Designing a minibinder against a DUF2267 domain-containing protein

The surface covered by the binder is a mostly helical face of a DUF2267 domain-containing protein from a Verrucomicrobiota bacterium. An isoleucine, a methionine and a leucine form a nonpolar patch, with an arginine beside it. Farther along, tyrosine, tryptophan and proline help form a second patch.

Target sequence: MSMSEQGLETIESTTQKTHEWIARIAEALHMEKRDAWKSLRAVLQTLRERLPLDLAVHLGAQLPMLIRGLYYEGWEPSKVPIKMSREEFLAVVQSRVIANRVIDPEETVQAVLVVIADHIGGGELEKVMHSLPKDMQSLVPATASVP

Starting binder, 63 residues: MFSRELKELYKALMHILKGRAIIGKAKGKKGFKLDKEERELMAFFKSFNDDDFLEEFFFFFER

Structure prediction before any mutation:
């Protein structure tokens, strides 16, 4: 298989995975897919700022390509990690989601984290989140729920 | 064909490469190494045989 043909297969795969992630988030939060995309962006970009840089890079490497691009957009790694309490983290997420309705930032973060945990598997999200204070770790559901 | 999806995926790749270059510069580490998926997409976009596209791409990456 040529490199061009492998690239096309990669495009199809990451596009399908992205649609699946967005659909799951939209369903869980009862919102349009456009708002689910914004929610995914808000959670990921806040998380990259909170995590130690090496772990933020490790998490990013496990994301589908379109979502990875979202994760890297506008990243200023020299300014991270930014220390945030659980409440500060949620407030930043809330400020970054511009939707037609008021959002619950905790529900939003949890819905996104469930989808991430299910996709990357192997307890990888829990390993990344272990670097954070225990009250932040509680944002990851004790068991991954089916979306 | 995949015009909209291709444009979004091209933009995603550019964000990733730019971010990795910034990380490599800030950390003094290899931030430029592409993984397999990124190399496959790079090869796909190079198959468009568009010199302006390639020059813009490498300008973002090589700085």
């Amino acid at each position: 298989m040529s490199m061009s043909e492998q690239g096309l297969e990669t495009i199809e795969s990451t596009t399908q995975k992205t649609h699946e992630w967005i659909a799951r988030i939209a369903e869980a939060l009862h919102m349009e897919k456009r708002d689910a995309w914004k929610s995914l962006r808000a959670v990921l970009q806040t998380l990259r700022e909170r995590l130690p840089l090496d772990l933020a890079v490790h998490l990013g490497a496990q994301l589908p390509m379109l979502i990875r691009g979202l994760y890297y957009e506008g990243w200023e790694p020299s300014k991270v990690p930014i220390k945030m309490s659980r409440e500060e983290f949620l407030a930043v997420v809330q400020s970054r989601v511009i939707a037609n309705r008021v959002i619950d930032p905790e529900e939003t973060v949890q819905a996104v984290l469930v989808v991430i945990a299910d996709h990357i598997g192997g307890g990888e999200l829990e390993k990344v989140m272990h670097s954070l204070p225990k009250d932040m770790q509680s944002l990851v559901p004790a068991t991954a729920s089916v979306p | 064909m995949f015009s909209r999806e291709l444009k979004e995926l091209y933009k995603a790749l550019m964000h990733i490469l730019k971010g990795r270059a910034i990380i490599g510069k800030a950390k003094g580490k290899k931030g430029f190494k592409l993984d397999k998926e990124e190399r496959e997409l790079m090869a796909f976009f190079k198959s468009f045989n568009d010199d302006d596209f390639l020059e813009e791409f490498f300008f973002f990456f090589e700085r």

The binder's first helix runs across both patches, while its second helix lies against the target's N-terminal helix. All structures and binding effects here are model predictions, so experiments might show something different. Each mutant is made from, and compared with, the best design so far, called the template. Edits always refer to binder residues.

1. According to the prediction, Leu9 to Val makes the binder better at holding the target. Leu9, in the first helix, lies against the target's Ile11, Thr14, Met65 and Leu66, and valine keeps all but Thr14. The binder's Leu13 now reaches target Met65, while its Glu38 loses that contact. The shorter side chain may let the helix settle more comfortably on the nonpolar patch. Val9 is carried forward.

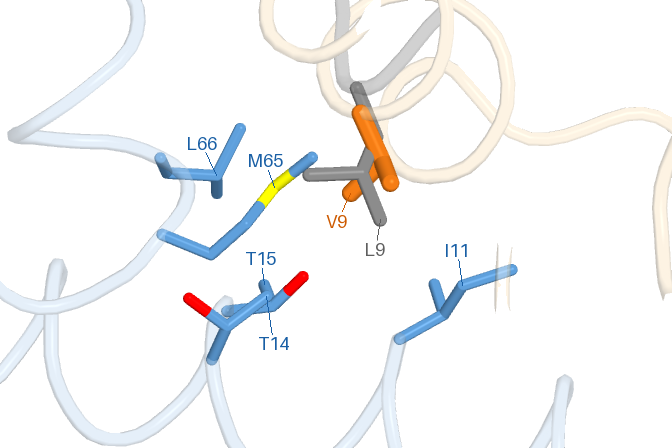
Leu9 to Val, with the old side chain gray, the new one orange, and target Ile11, Thr14, Met65 and Leu66 blue. In every panel, a dashed line is a polar contact in that particular model; only those that persist from model to model count as bonds in the text.

2. Taken together, Arg20 to Asp, Glu37 to Asp and Glu38 to Arg are a large predicted loss for binding. In the template, Arg20 rests on the target's Tyr72, and both glutamates form salt bridges with the target's Arg68. The mutant cannot be placed reliably, so its contacts are unknown. Shortening one acid and reversing the other's charge plausibly spoils the pairing with Arg68, but no single edit can be blamed. The template stays.

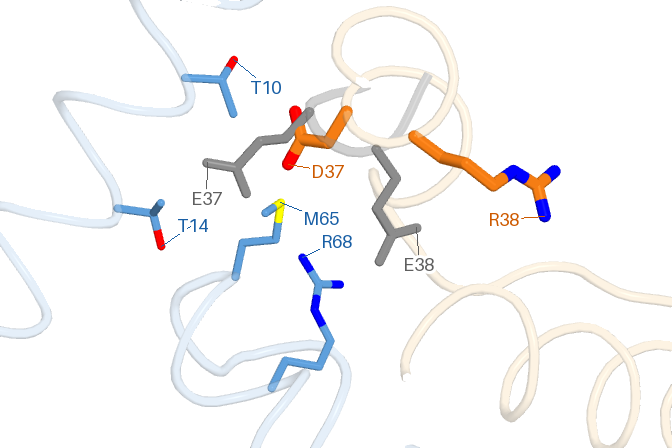
Glu37 to Asp and Glu38 to Arg, with target Thr10, Thr14, Met65 and Arg68.

3. If we introduce Ala26 to Leu, we see tighter predicted binding. Alanine, late in the first helix, has no lasting contact with the target, whereas leucine reaches the target's Pro77 and Ser78. The binder's Ile23 also gains contact with target Leu53. The larger side chain probably extends the packing over the second patch. Leu26 joins the template.

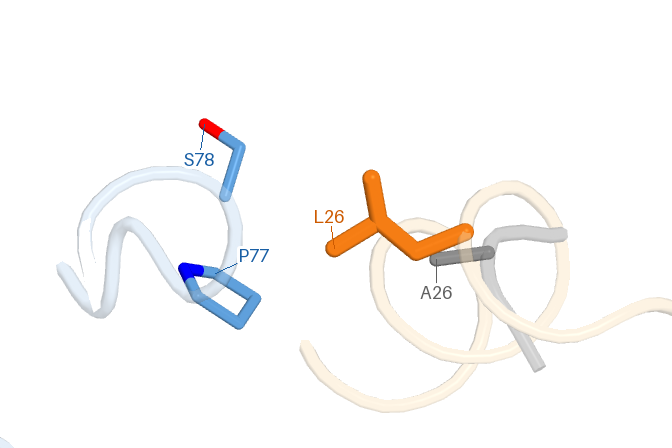
Ala26 to Leu, with target Pro77 and Ser78.

4. What Ile23 to Val produces in the model is essentially unaltered binding. This first-helix position keeps the target's Val57, Trp75 and Pro77, although both it and the binder's Lys27 lose target Leu53. A smaller branched side chain appears to cover enough of the patch. The template keeps isoleucine.

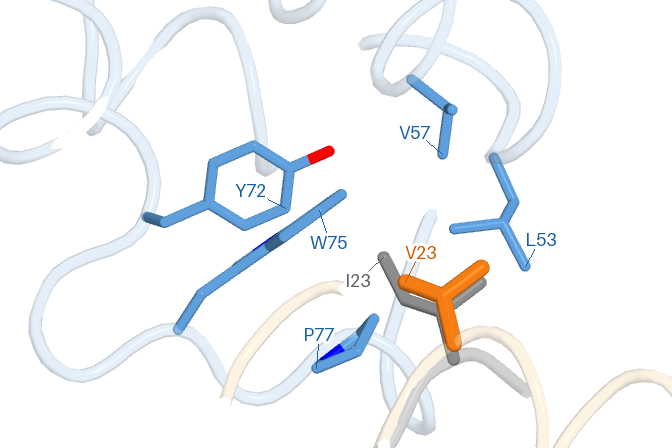
Ile23 to Val, with target Leu53, Val57, Tyr72, Trp75 and Pro77.

5. According to the prediction, Asp35 to Trp makes the binder no better or worse at holding the target. This loop residue trades a salt bridge with target Arg68 for packing against target Ala61. The binder's Glu38 also loses its bridge to Arg68, but its Arg20 is no longer near that like charge. Gains and losses may roughly cancel, and the edit is dropped.

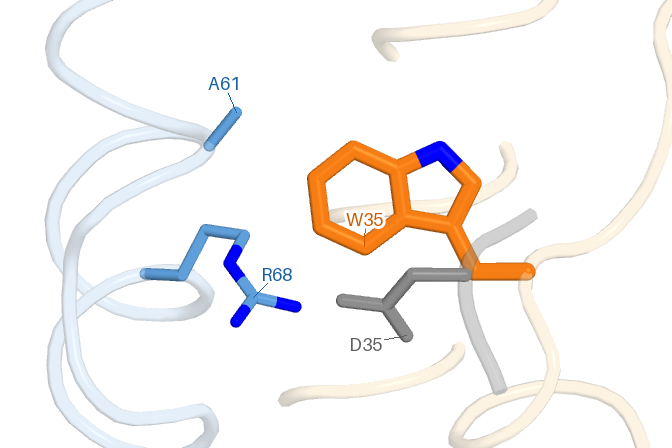
Asp35 to Trp, with target Ala61 and Arg68.

6. As I read the prediction, Ala12 to Gly with Ala43 to Lys is a non-event for binding. Ala12, in the first helix, sits against the target's Met65 and Leu66, while glycine only grazes its Met65 and Gly69. In the second helix, lysine lies against target Met3, which alanine hardly reaches. The changes may offset each other, or both may matter little. Neither is kept.

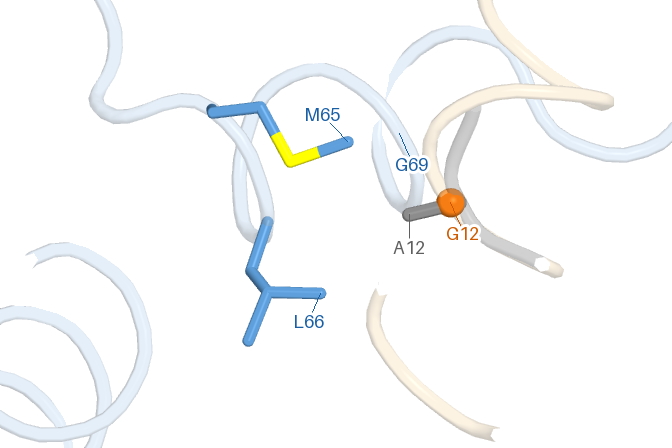
Ala12 to Gly, with target Met65, Leu66 and Gly69.

7. If we introduce Leu41 to Glu, we see far looser predicted binding. From the second helix, leucine nestles among the target's Thr10, Ile11 and Met65. Glutamate holds no lasting contact, and the binder's Ala12 and Ile16 also come away from Met65. Burying a charge without a partner strips it of water at a high cost, which probably explains the disruption. The template is unchanged.

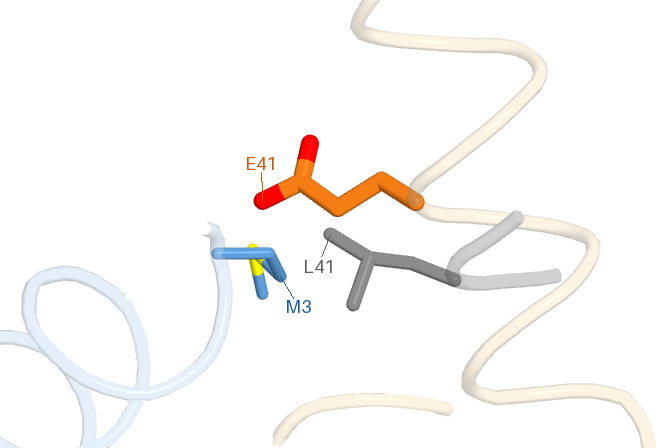
Leu41 to Glu, with the old binder laid onto the new pose and target Met3 drawn.

8. What Ala12 to Ser produces is much the same computed binding. Serine still touches the target's Leu66, and in place of alanine's packing against Met65 it hydrogen bonds to the backbone of target Met65 and Gly69. Such bonds may only repay those that the hydroxyl gives up with water. Alanine stays.

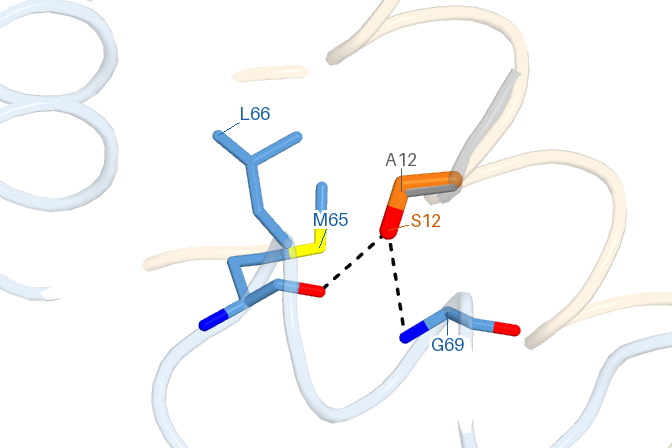
Ala12 to Ser, with target Met65, Leu66 and Gly69.

9. According to the prediction, His15 to Thr, Ile22 to Gln and Phe58 to Asp leave the binder about as good at holding the target. In the first helix, threonine keeps the target's Tyr72 and Glu73 but loses Gly69, and glutamine meets target Pro77 as isoleucine does. Position 58, in the third helix, has no lasting contact either way. The binder's Ala12 and Ile16 lose target Met65 without evident net cost. None of the edits is kept.

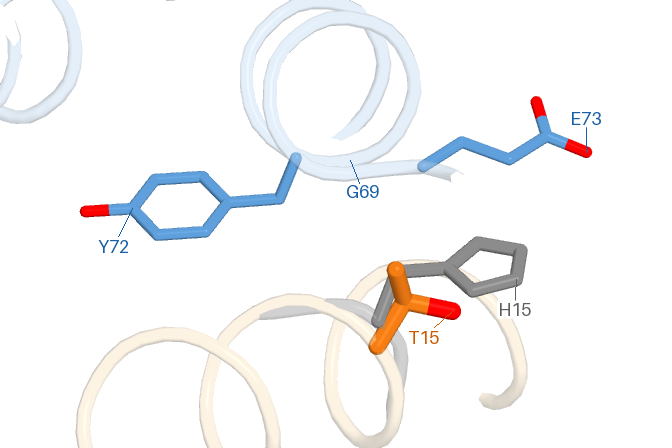
His15 to Thr, with target Gly69, Tyr72 and Glu73.

10. The way I see it, Leu26 to Tyr with Ala43 to Leu is a non-event for predicted binding. Tyrosine keeps the target's Ser78 but gives up Pro77, while the new leucine makes fuller contact with target Met3. Extra bulk at these two ends of the interface seems to bring no net benefit, and the template stays.

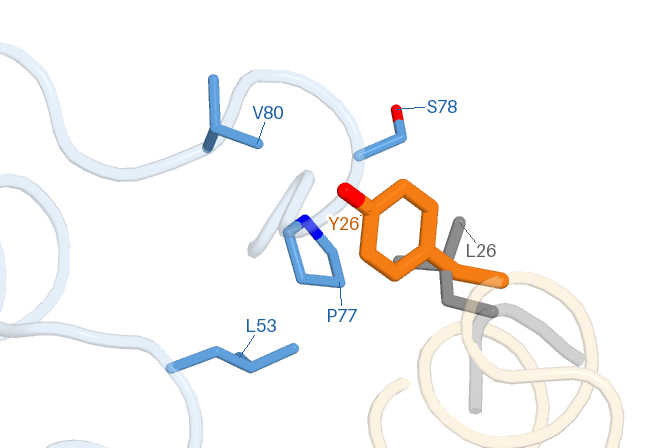
Leu26 to Tyr, with target Leu53, Pro77, Ser78 and Val80.

11. If we introduce His15 to Thr, Leu41 to Val and Ala43 to Asn, we see tighter modelled binding. Valine keeps leucine's partners, the target's Thr10, Ile11 and Met65. Asparagine settles against target Met3, and threonine again loses target Gly69. The binder's Phe45 now reaches target Ile11, and its Glu37 hydrogen bonds to the backbone of target Met65, though its Ala12 and Ile16 lose that residue. The second helix may be seated better, but the credit cannot be divided. All three edits are carried forward.

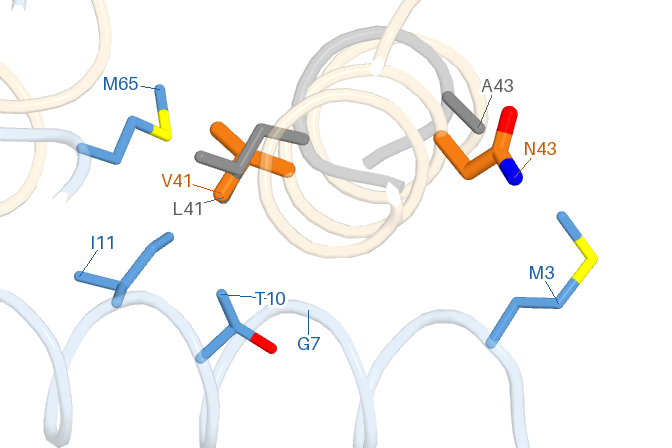
Leu41 to Val and Ala43 to Asn, with target Met3, Gly7, Thr10, Ile11 and Met65.

12. What Ser3 to Asn and Gly24 to Ala produce together is tighter predicted binding. Neither first-helix position has a lasting target contact, before or after. Elsewhere, the binder's Ile16 regains target Met65, its Glu37 loses Met65, and its Arg20 is no longer close to target Arg68. These shifts do not clearly explain the gain. Alanine favors a helix more than glycine does, so an indirect effect is possible. Both edits enter the template.

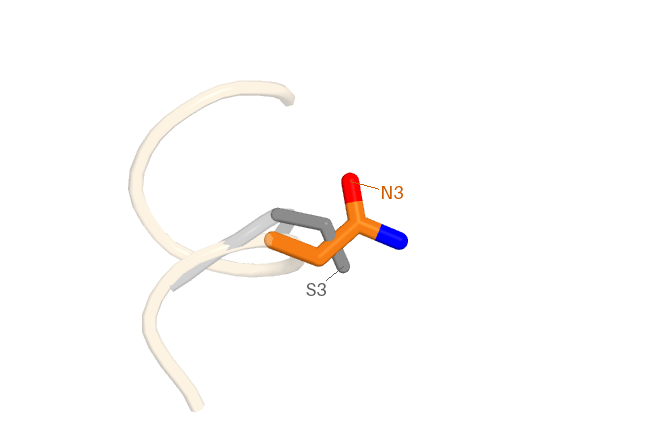
Ser3 to Asn, with no target residue close enough to be drawn.

13. According to the prediction, Glu8 to Thr makes the binder no better or worse at holding the target. Either side chain only brushes the target's Leu66 from the first helix, which suggests a peripheral position. The binder's Phe2 loses target Leu8 with little apparent consequence. The edit is not kept.

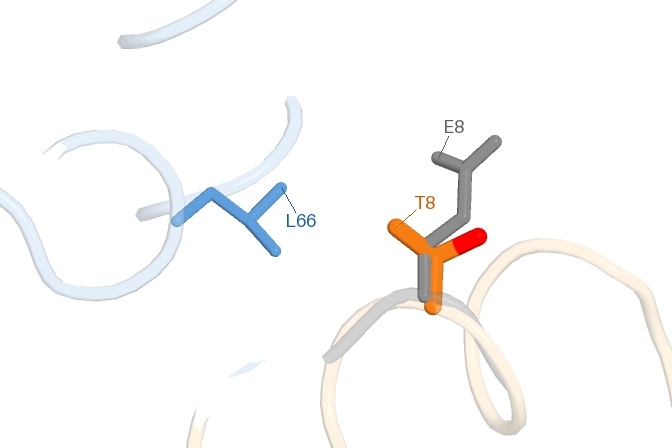
Glu8 to Thr, with target Leu66.

14. As I read the prediction, Ile23 to Phe with Asn43 to Tyr is a loss for binding. Phenylalanine keeps the target's Leu53, Val57 and Trp75 but loses Tyr72 and Pro77, while position 43 stays on target Met3. The binder's Arg20 leaves Tyr72 and nears target Arg68, and its Leu26 loses target Ser78. A new salt bridge from binder Lys11 to target Glu73 does not rescue the mutant. The rigid ring at 23 may fit the second patch poorly, although the tyrosine could share the blame. Both edits are dropped.

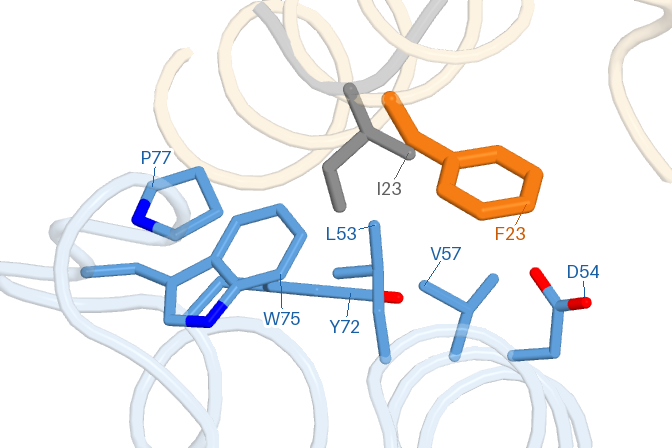
Ile23 to Phe, with target Leu53, Val57, Tyr72, Trp75 and Pro77.

15. If we introduce Ile16 to Met and Arg20 to Lys, we can expect looser binding. Ile16, midway along the first helix, covers the target's Met65, Arg68 and Gly69, whereas methionine lies on Arg68 and Tyr72. Lysine keeps target Tyr72 but brings its positive charge near Arg68. Altered packing, repulsion or both could be responsible. The template stands.

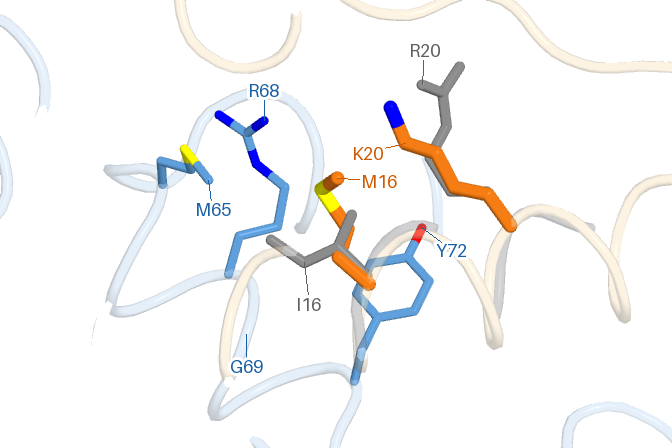
Ile16 to Met and Arg20 to Lys, with target Met65, Arg68, Gly69 and Tyr72.

16. What Glu40 to Gln produces in the model is essentially unaltered binding. In the second helix, both side chains lie against the target's Gln6 and hydrogen bond to its Thr10. An amide can make that bond too, so the charge appears dispensable. The template keeps glutamate.

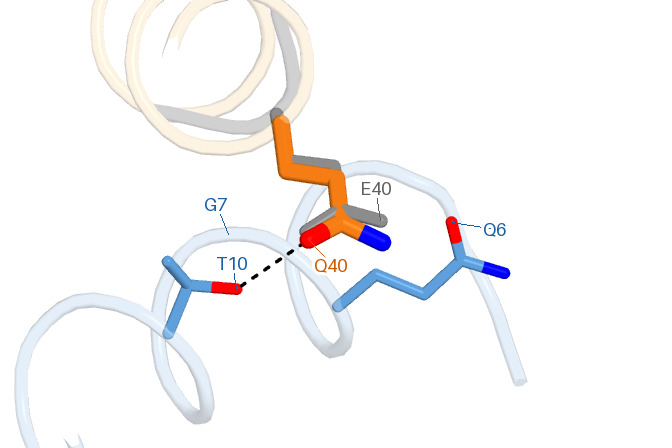
Glu40 to Gln, with target Gln6, Gly7 and Thr10.

17. According to the prediction, Ile23 to Val, tried on the present template, leaves the binder's hold about the same. Valine keeps the target's Val57 and Pro77 but loses Leu53, Tyr72 and Trp75. The contacts alone do not explain why this costs so little, but the outcome agrees with mutant 4. Isoleucine stays.

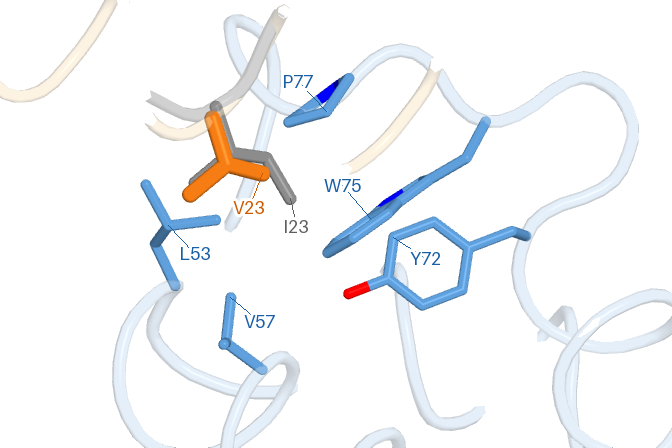
Ile23 to Val, with target Leu53, Val57, Tyr72, Trp75 and Pro77.

18. The way I see it, Ala12 to Leu is a predicted loss for binding. Leucine keeps the target's Leu66 and adds Gly69, and the binder's Glu37 regains target Met65. However, the binder's Phe2 and Glu5 lose the target's Leu8 and Thr15, respectively. Since glycine and serine are tolerated here, the likely problem is size: leucine may wedge the start of the helix away. The edit is discarded.

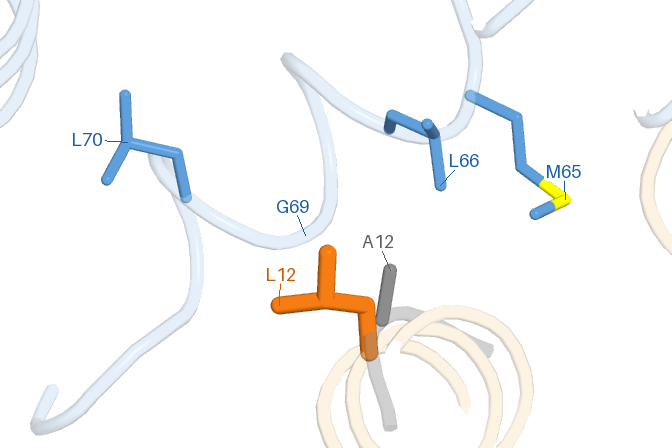
Ala12 to Leu, with target Met65, Leu66, Gly69 and Leu70.

19. If we introduce Val41 to Glu, we see looser predicted binding. Glutamate still touches the target's Thr10 and Met65 but loses Ile11. The binder's Glu37 gains Met65, while its Ile16 loses that residue and its Glu40 loses target Gln6. As in mutant 7, a charge seems ill suited to this nonpolar spot. Valine stays.

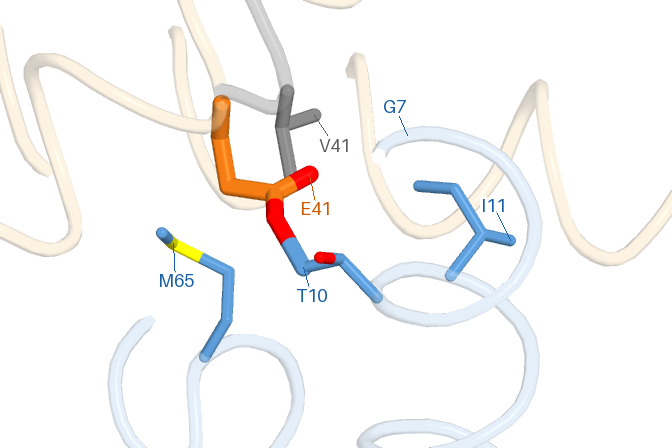
Val41 to Glu, with target Gly7, Thr10, Ile11 and Met65.

The best design overall is mutant 12, which carries Ser3 to Asn, Leu9 to Val, His15 to Thr, Gly24 to Ala, Ala26 to Leu, Leu41 to Val and Ala43 to Asn. It is predicted to bind far better than the starting design, and its interface is modelled with confidence.

Final sequence: MFNRELKEVYKALMTILKGRAIIAKLKGKKGFKLDKEEREVMNFFKSFNDDDFLEEFFFFFER

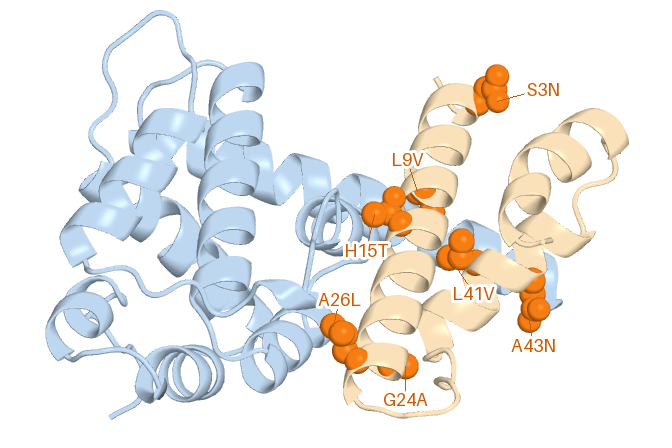
The whole final complex, with the target pale blue, the binder pale orange, and side chains that differ from the start as orange spheres.

What does this target want from a binder? Over its Ile11, Met65 and Leu66, the predictions favor nonpolar side chains, with valine at binder position 9 and valine or leucine at 41, surrounded by the binder's Leu6, Leu13, Ile16, Phe44 and Phe45. Binder position 12 is best kept small. On the second patch, around the target's Trp75 and Pro77, they favor isoleucine or valine at binder position 23 and the reach of leucine at 26.

The favored design also sets its Asp35, Glu37 and Glu38 around the target's Arg68, although Asp35 can be traded for tryptophan. Binder position 40 accepts an acid or an amide facing target Thr10, and positions 8, 15 and 43 appear to allow some variety. The predictions argue against glutamate at 41 and bulk at 12. Less certainly, because those edits come in groups, they also argue against phenylalanine at 23, methionine at 16 and added positive charge near the target's Arg68.